# Substitutions in a nanobody against a DUF2249 domain-containing protein

Target, a bacterial DUF2249 domain-containing protein: MNFQKPTGAIYDVRRLPSERKQSAVLSMFDGLRPSQTFTVVLDFDPDKLKRQFEAFFAGEHIWVCLKPGPPEWLIEIARPQSAR

Starting nanobody, numbered sequentially along its chain: QLQLVESGGGLVQAGGSMRLSCAASGTFSILYMGWHRQAPGKQRELVARIGSVYTTYDDSVKGRFTISRDNTKNTVYLQMNSLKVEDTAVYYCAALAGGIVGGYLVVDDYWGQGTQVTVSS

Folding the sequences together gives this model.
Amino acid sequence: MNFQKPTGAIYDVRRLPSERKQSAVLSMFDGLRPSQTFTVVLDFDPDKLKRQFEAFFAGEHIWVCLKPGPPEWLIEIARPQSAR
Amino acid sequence: QLQLVESGGGLVQAGGSMRLSCAASGTFSILYMGWHRQAPGKQRELVARIGSVYTTYDDSVKGRFTISRDNTKNTVYLQMNSLKVEDTAVYYCAALAGGIVGGYLVVDDYWGQGTQVTVSS
């Protein structure tokens, strides 16, 4: 499946070298504006990545597991609308 | 690798103040730095985080704690005022940081060893 950026875009990191996969997701989130979302296709257990989001972006991200793995995970990641 | 060295913990009376420091060593681009704490029997929680644009505080410390950064020293500080017994915890410095490997930014999390802060009534 081919997906496009931005707003609801799906990114497939399976083709990236292993050492770049988590960083790619973090970089995409860093560029996300409030209310924006993206979905990633992962071929690795996202537990470490999820803990990084919880540690550094508590209250500033949404994480939804759309499809649990293995062999692949589909994770929707978003920035919530700014608090009033 | 990036090394984080905390200092400044100890014993303090409720209502008092304390300043924690975390010095980062190594040649890395630091995206985010912050402080977490873990009280006995509880999970580690974010206290404060400073990035390039935004600073975030846990609701329980807003107005009492201030995070700041001195980029010339690669050091982040946590000024803790009006301390309460419930602020007692091991405080950990943490960073999301990385460098360029093969033309790409490679980022990971790094953690200090922790420093005990004890607030007595």

All structures and outcomes came from computation, and none was measured experimentally.

## Variant 1: Leu96Asn and Gly102Asp

Under Leu96Asn and Gly102Asp, predicted affinity for the target went down. In the parent, CDR3 residue Leu96 lay against the target's Leu26, Phe56 and Phe57, while Gly102 made no consistent contact. The variant could not be placed reliably, perhaps because a polar amide suited that hydrophobic patch poorly. The starting design remained the parent.

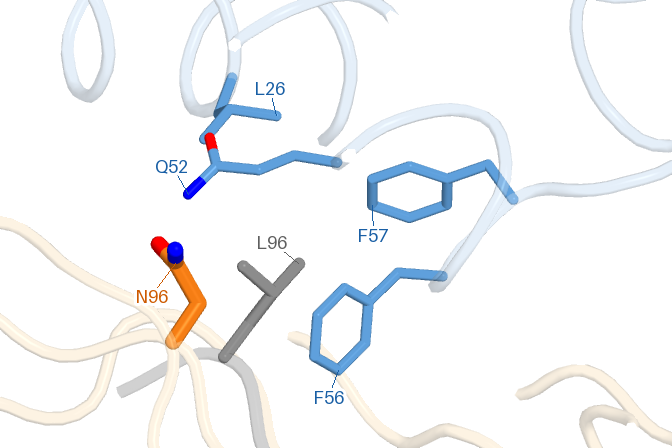
Leu96Asn, with the old side chain gray, the new one orange, and target residues Leu26, Gln52, Phe56 and Phe57 blue. The close-ups each come from a single predicted structure, whose polar contacts are dashed; some don't hold up in repeat predictions, and the text doesn't count them.

## Variant 2: Tyr32Asn, Val106Gln and Asp109His

Due to Tyr32Asn, Val106Gln and Asp109His, the modelled interaction was undermined. Tyr32 in CDR1 had hydrogen-bonded to target Asp30 and touched Phe57. In CDR3, Asp109 had hydrogen-bonded to target Gln52 and touched Phe56, whereas Val106 was peripheral. Disturbing those contacts may explain why no dependable complex emerged, and the parent was kept.

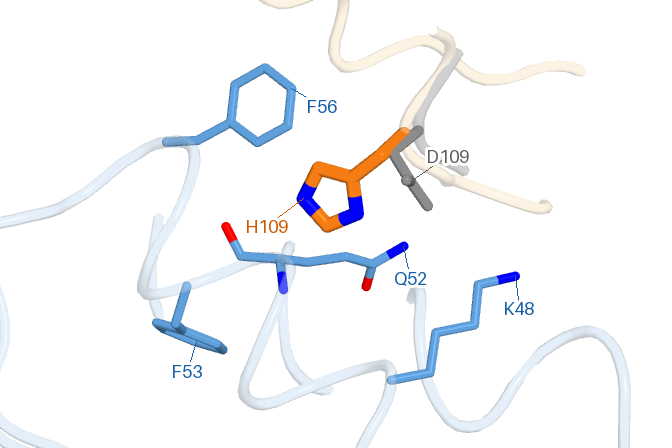
Asp109His, superimposed on the parent's pose, with target Lys48, Gln52, Phe53 and Phe56.

## Variant 3: Leu96Arg, Tyr104Glu and Asp109Glu

Were Leu96Arg, Tyr104Glu and Asp109Glu adopted, the target was expected to be held more weakly. These CDR3 substitutions put a charge where leucine had met hydrophobic residues, removed a ring resting on target Arg20, and lengthened the partner of target Gln52. The binding geometry became uncertain, and none was retained.

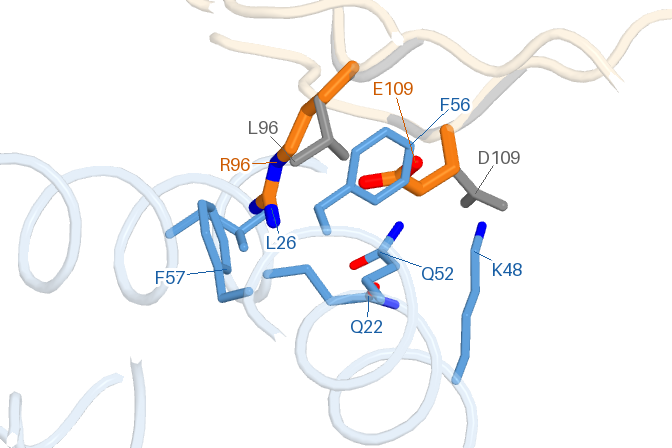
Leu96Arg and Asp109Glu, overlaid on the parent's pose, with target residues including Leu26, Gln52 and Phe56.

## Variant 4: Leu96Arg, Tyr104Glu and Val106Pro

With Leu96Arg, Tyr104Glu and Val106Pro, the variant's predicted engagement with the target faded. It had no well-defined placement and was discarded. The substitutions shared with variant 3 were plausible causes, particularly as burying arginine is costly, although proline could also have distorted CDR3.

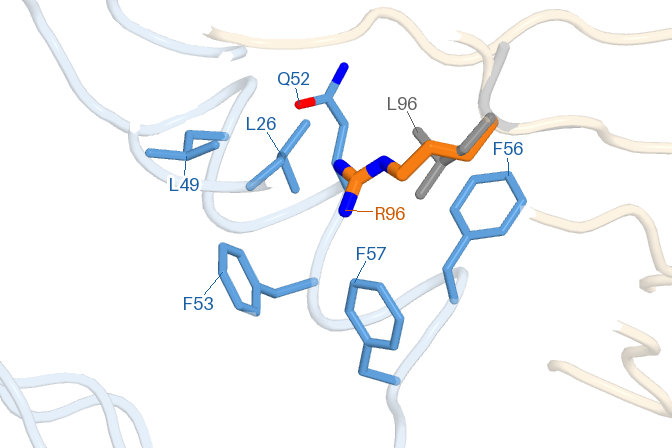
Leu96Arg, overlaid on the parent's pose, with target residues including Leu26, Phe53, Phe56 and Phe57.

## Variant 5: Thr56Ser, Val106Ser and Val107Ile

Under Thr56Ser, Val106Ser and Val107Ile, computed affinity went up. In CDR3, Ile107 preserved valine's packing against target Ser23 and Leu26 and its backbone hydrogen bond to Ser23, and added a backbone bond to target Gln22. Ser106 remained marginal, while Ser56 in CDR2 lost threonine's hydrogen bond to target Glu60. The larger isoleucine may have seated the loop better, though its effect was not isolated. This variant became the parent.

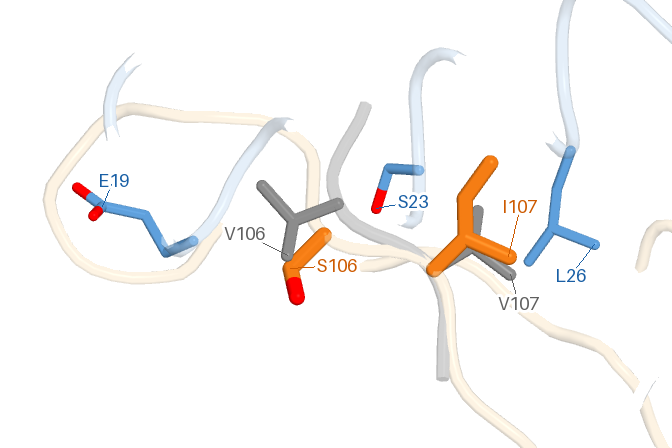
Val107Ile and Val106Ser with target Glu19, Ser23 and Leu26.

## Variant 6: Arg49Tyr, Ala95Gly and Asp108Ser

Due to Arg49Tyr, Ala95Gly and Asp108Ser, the predicted interaction was severely undermined. Arg49 in CDR2 had lain against target Phe56 and hydrogen-bonded to its backbone. In CDR3, Ala95 had only grazed that phenylalanine, but Asp108 had formed a salt bridge with target Lys48 and a hydrogen bond with Gln52. Removing these charged side chains probably cost polar anchors. No credible complex was obtained, and the parent stood.

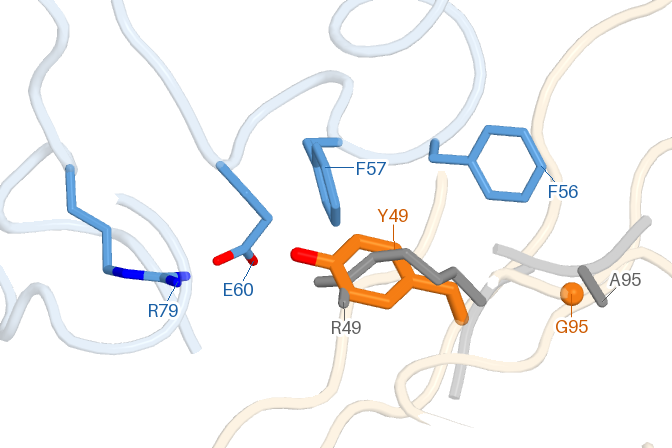
Arg49Tyr and Ala95Gly with target Phe56, Phe57, Glu60 and Arg79.

## Variant 7: Ala95Lys, Tyr104Met and Ile107Pro

Were Ala95Lys, Tyr104Met and Ile107Pro adopted, the target was predicted to be held far more weakly. Proline lacks an amide hydrogen and constrains the chain, so it may have disrupted the backbone bonds from position 107 to target Gln22 and Ser23. Lysine also added bulk and charge near target Phe56. The pose was too uncertain to separate these effects, and the variant was dropped.

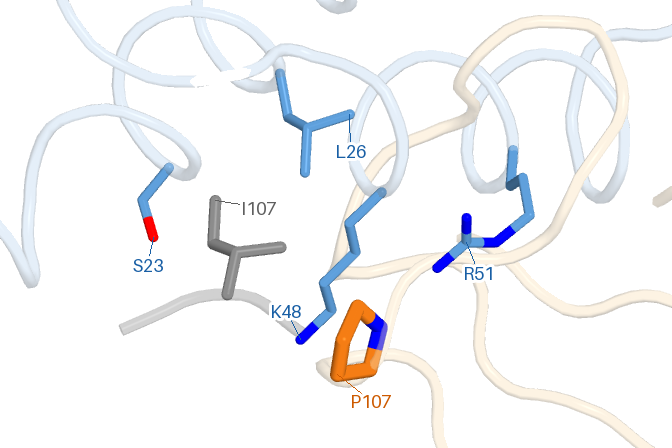
Ile107Pro, superimposed on the parent's pose, with target Ser23, Leu26, Lys48 and Arg51.

## Variant 8: Tyr104Glu and Ile107Val

With Tyr104Glu and Ile107Val, the variant's modelled engagement faded. Valine had supported a defined interface in the starting design, yet none emerged here. Suspicion therefore fell more on Glu104, which replaced the ring against target Arg20 with a charge that nearby target Glu19 might repel. Neither substitution was kept.

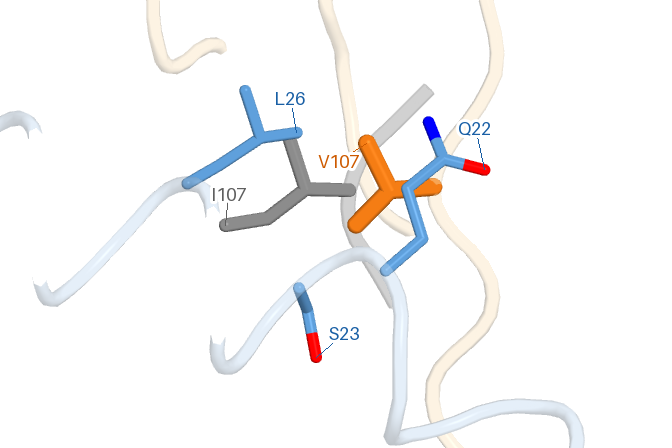
Ile107Val with target Gln22, Ser23 and Leu26.

## Variant 9: Ala94Val

Under Ala94Val alone, predicted affinity went down sharply. Ala94, at the base of CDR3, had sat against target Phe56, and with valine the nanobody found no reliable orientation. The branched side chain was apparently hard to accommodate in this parent, so alanine stayed.

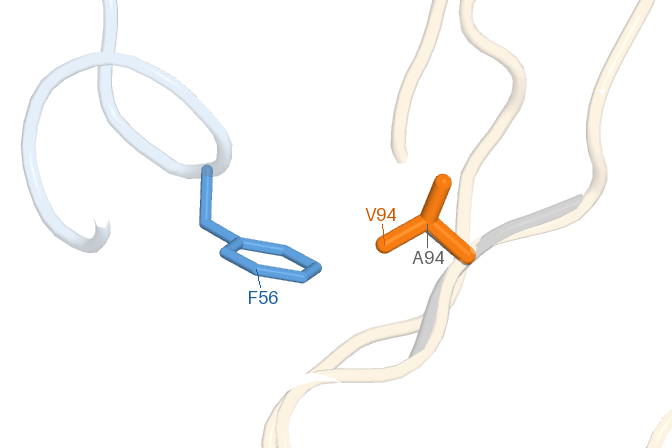
Ala94Val, overlaid on the parent's pose, with target Phe56.

## Variant 10: Arg49Ile, Leu96Met and Asp109Trp

Due to Arg49Ile, Leu96Met and Asp109Trp, the computed interaction was greatly undermined. Each replaced residue had touched target Phe56, and Arg49 and Asp109 had also supplied hydrogen bonds. Reshaping so much around one ring probably spoiled the fit. The complex was left unresolved, and the parent was retained.

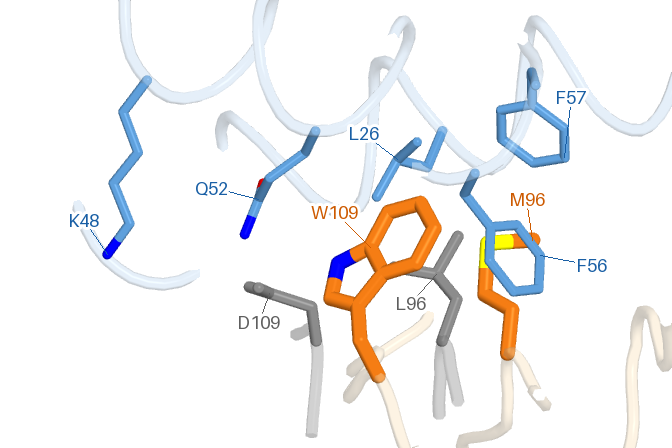
Asp109Trp and Leu96Met with target Leu26, Lys48, Gln52, Phe56 and Phe57.

## Variant 11: Tyr32Val, Arg49Tyr and Asp108Ser

Were Tyr32Val, Arg49Tyr and Asp108Ser adopted, the target was expected to be held much more weakly. As in variant 6, the partners of the target's Phe56 backbone and Lys48 were replaced, and valine could not reproduce tyrosine's hydrogen bond to target Asp30. These losses plausibly accounted for the lack of a convincing pose. The variant was set aside.

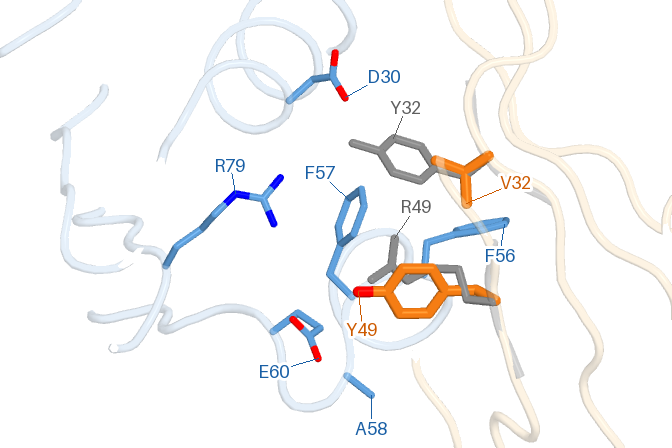
Arg49Tyr and Tyr32Val, superimposed on the parent's pose, with target residues including Asp30, Phe56, Phe57 and Glu60.

## Variant 12: Arg49Met

The Arg49Met variant's predicted engagement with the target faded. Methionine offered a long, flexible side chain but could not donate a hydrogen bond to the backbone of target Phe56. Its uncertain placement suggested that arginine's charged tip mattered beyond packing alone, and Arg49 was kept.

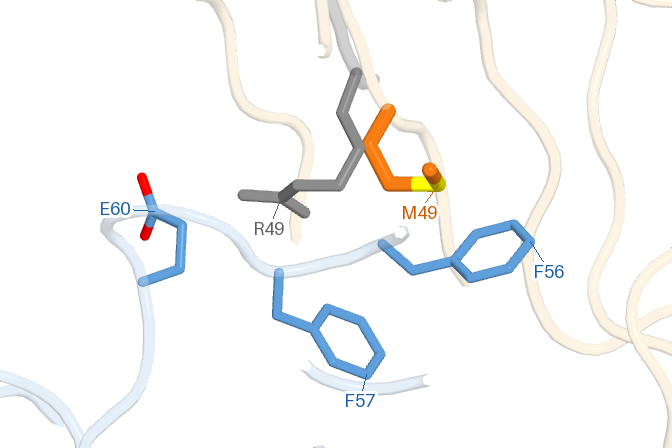
Arg49Met with target Phe56, Phe57 and Glu60.

## Variant 13: Tyr54Ser, Tyr104Arg and Leu105Tyr

Under Tyr54Ser, Tyr104Arg and Leu105Tyr, modelled affinity went up. Position 54 in CDR2 lost its glancing contacts and position 104 left target Arg20. In CDR3, Tyr105 rested on target Glu19, whereas leucine had merely brushed Ser23.

The nanobody also shifted. Its framework Leu46 met target Phe56 and Ala58, and its Ser56 hydrogen-bonded to target Glu60. In exchange, Leu96 left target Phe57, and Ile107 and Asp108 lost their respective hydrogen bonds to target Ser23 and Gln52. The gain may have reflected this overall repositioning, and the variant became the parent.

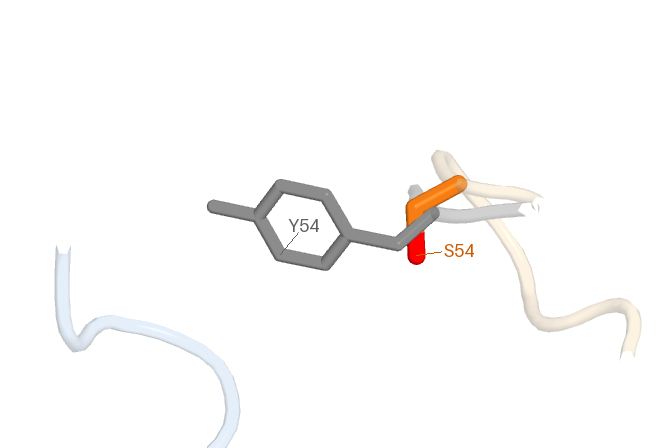
Tyr54Ser, with the old binder laid onto the new pose and no target residue near enough to draw.

## Variant 14: Val53Gly

Due to Val53Gly, the predicted interaction was reinforced. Neither residue at this CDR2 position made lasting contact with the target, but neighboring Ser52 gained a hydrogen bond to target Asp30. Glycine's backbone freedom may have let the loop adjust to form it. The substitution was carried forward.

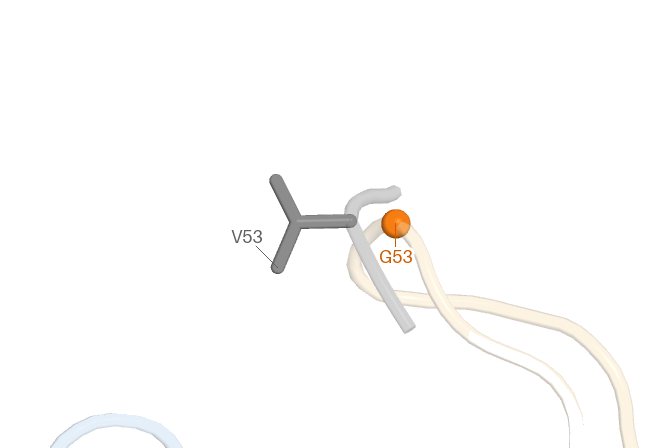
Val53Gly, with no target residue close enough to show.

## Variant 15: Leu96Ile

Were Leu96Ile adopted, the target was predicted to be held far more weakly. Leucine had reached target Leu26, Gln52 and Phe56, but isoleucine reached only Phe56. The nanobody's Leu46, Ile107 and Asp109 also lost packing against target Ala58, Leu26 and Phe56, respectively. Because the isomers are similarly hydrophobic, shape was the likely cause: isoleucine branches closer to the backbone. Leucine was retained.

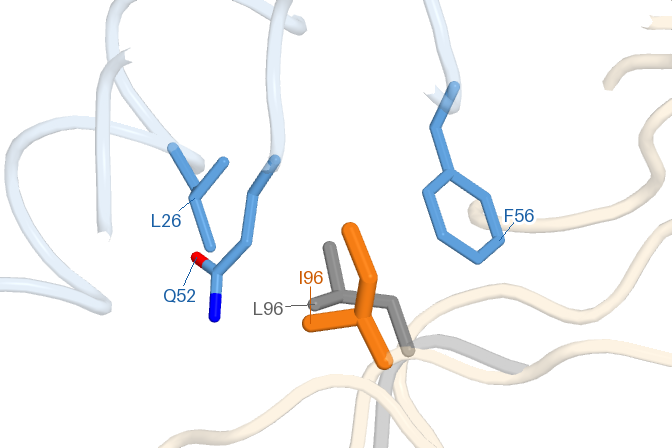
Leu96Ile with target Leu26, Gln52 and Phe56.

## Variant 16: Tyr32His and Ala94Val

With Tyr32His and Ala94Val, the variant's computed engagement intensified. His32 gave up tyrosine's hydrogen bond to target Asp30 but touched Phe56 as well as Phe57. Val94 kept alanine's contact with target Phe56, and the nanobody's Ser56 went from hydrogen bonding to packing with target Glu60.

Ala94Val alone had been strongly unfavorable in variant 9. The smaller ring at position 32 or the intervening shift in pose may have made room for it, but the contacts did not settle this. Both substitutions entered the parent.

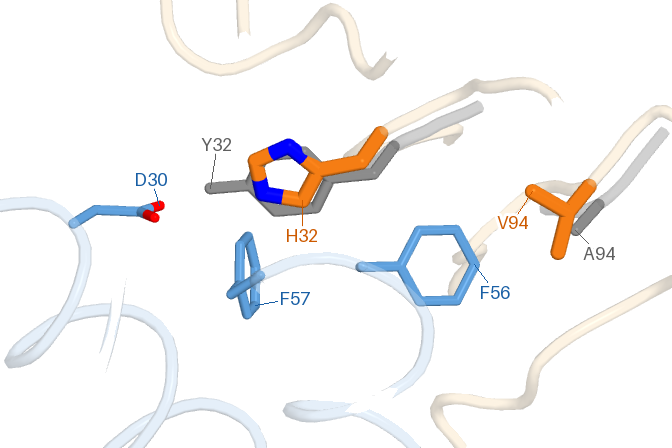
Tyr32His and Ala94Val with target Asp30, Phe56 and Phe57.

## Variant 17: Arg49Trp

Under Arg49Trp, predicted affinity went down steeply. In this parent, Arg49 lay against target Phe56 and Phe57, hydrogen-bonded to the Phe56 backbone and formed a salt bridge with target Glu60. A bulky, neutral indole presumably could not combine these roles. No trustworthy pose resulted, and the parent was kept.

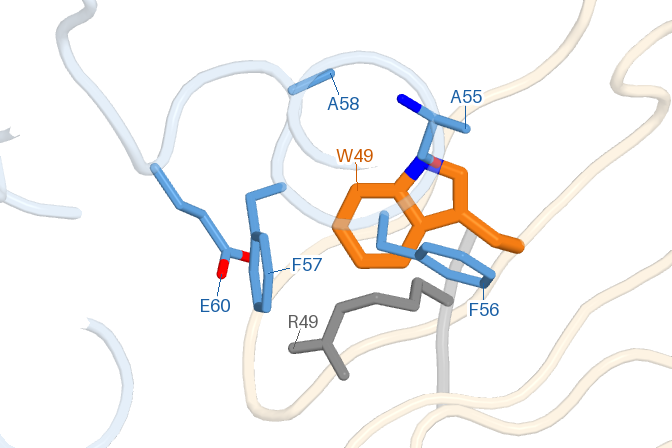
Arg49Trp with target Ala55, Phe56, Phe57, Ala58 and Glu60.

## The final design

Variant 16 was the best overall, with predicted binding far better than that of the starting design. It carried Tyr32His, Val53Gly, Tyr54Ser, Thr56Ser, Ala94Val, Tyr104Arg, Leu105Tyr, Val106Ser and Val107Ile.

Final sequence: QLQLVESGGGLVQAGGSMRLSCAASGTFSILHMGWHRQAPGKQRELVARIGSGSTSYDDSVKGRFTISRDNTKNTVYLQMNSLKVEDTAVYYCVALAGGIVGGRYSIDDYWGQGTQVTVSS

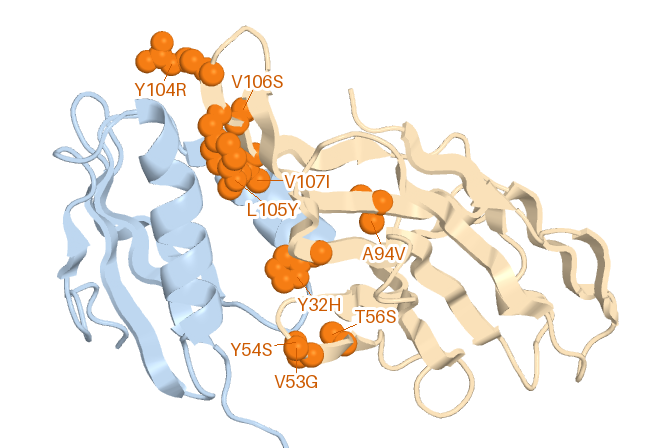
The final complex, with the target pale blue, the nanobody pale orange and side chains differing from the start as orange spheres.

## What the target wanted from a binder

The predictions favored a close fit around target Phe56, supplied by the nanobody's His32, Leu46, Arg49, Val94, Leu96 and Asp109. Single substitutions gave the clearest support to leucine at 96, which also reached target Leu26, and arginine at 49, which combined packing, hydrogen bonding and a salt bridge to target Glu60. They also favored glycine at 53, outside the contact surface. Valine at 94 depended on its surroundings.

Elsewhere, the evidence came from combined substitutions. It favored isoleucine at 107, with its backbone free to hydrogen-bond, and aspartate at 108 opposite target Lys48. In the final model, target Glu19 met the ring of Tyr105 and formed a salt bridge with Arg104. Framework His36 and Trp111 contacted target Ala55 but were never varied.

The predictions argued against replacing Arg49 or Leu96, even with residues of similar size. Less conclusively, they disfavored glutamate at 104, proline at 106 or 107, and loss of either aspartate at 108 or 109.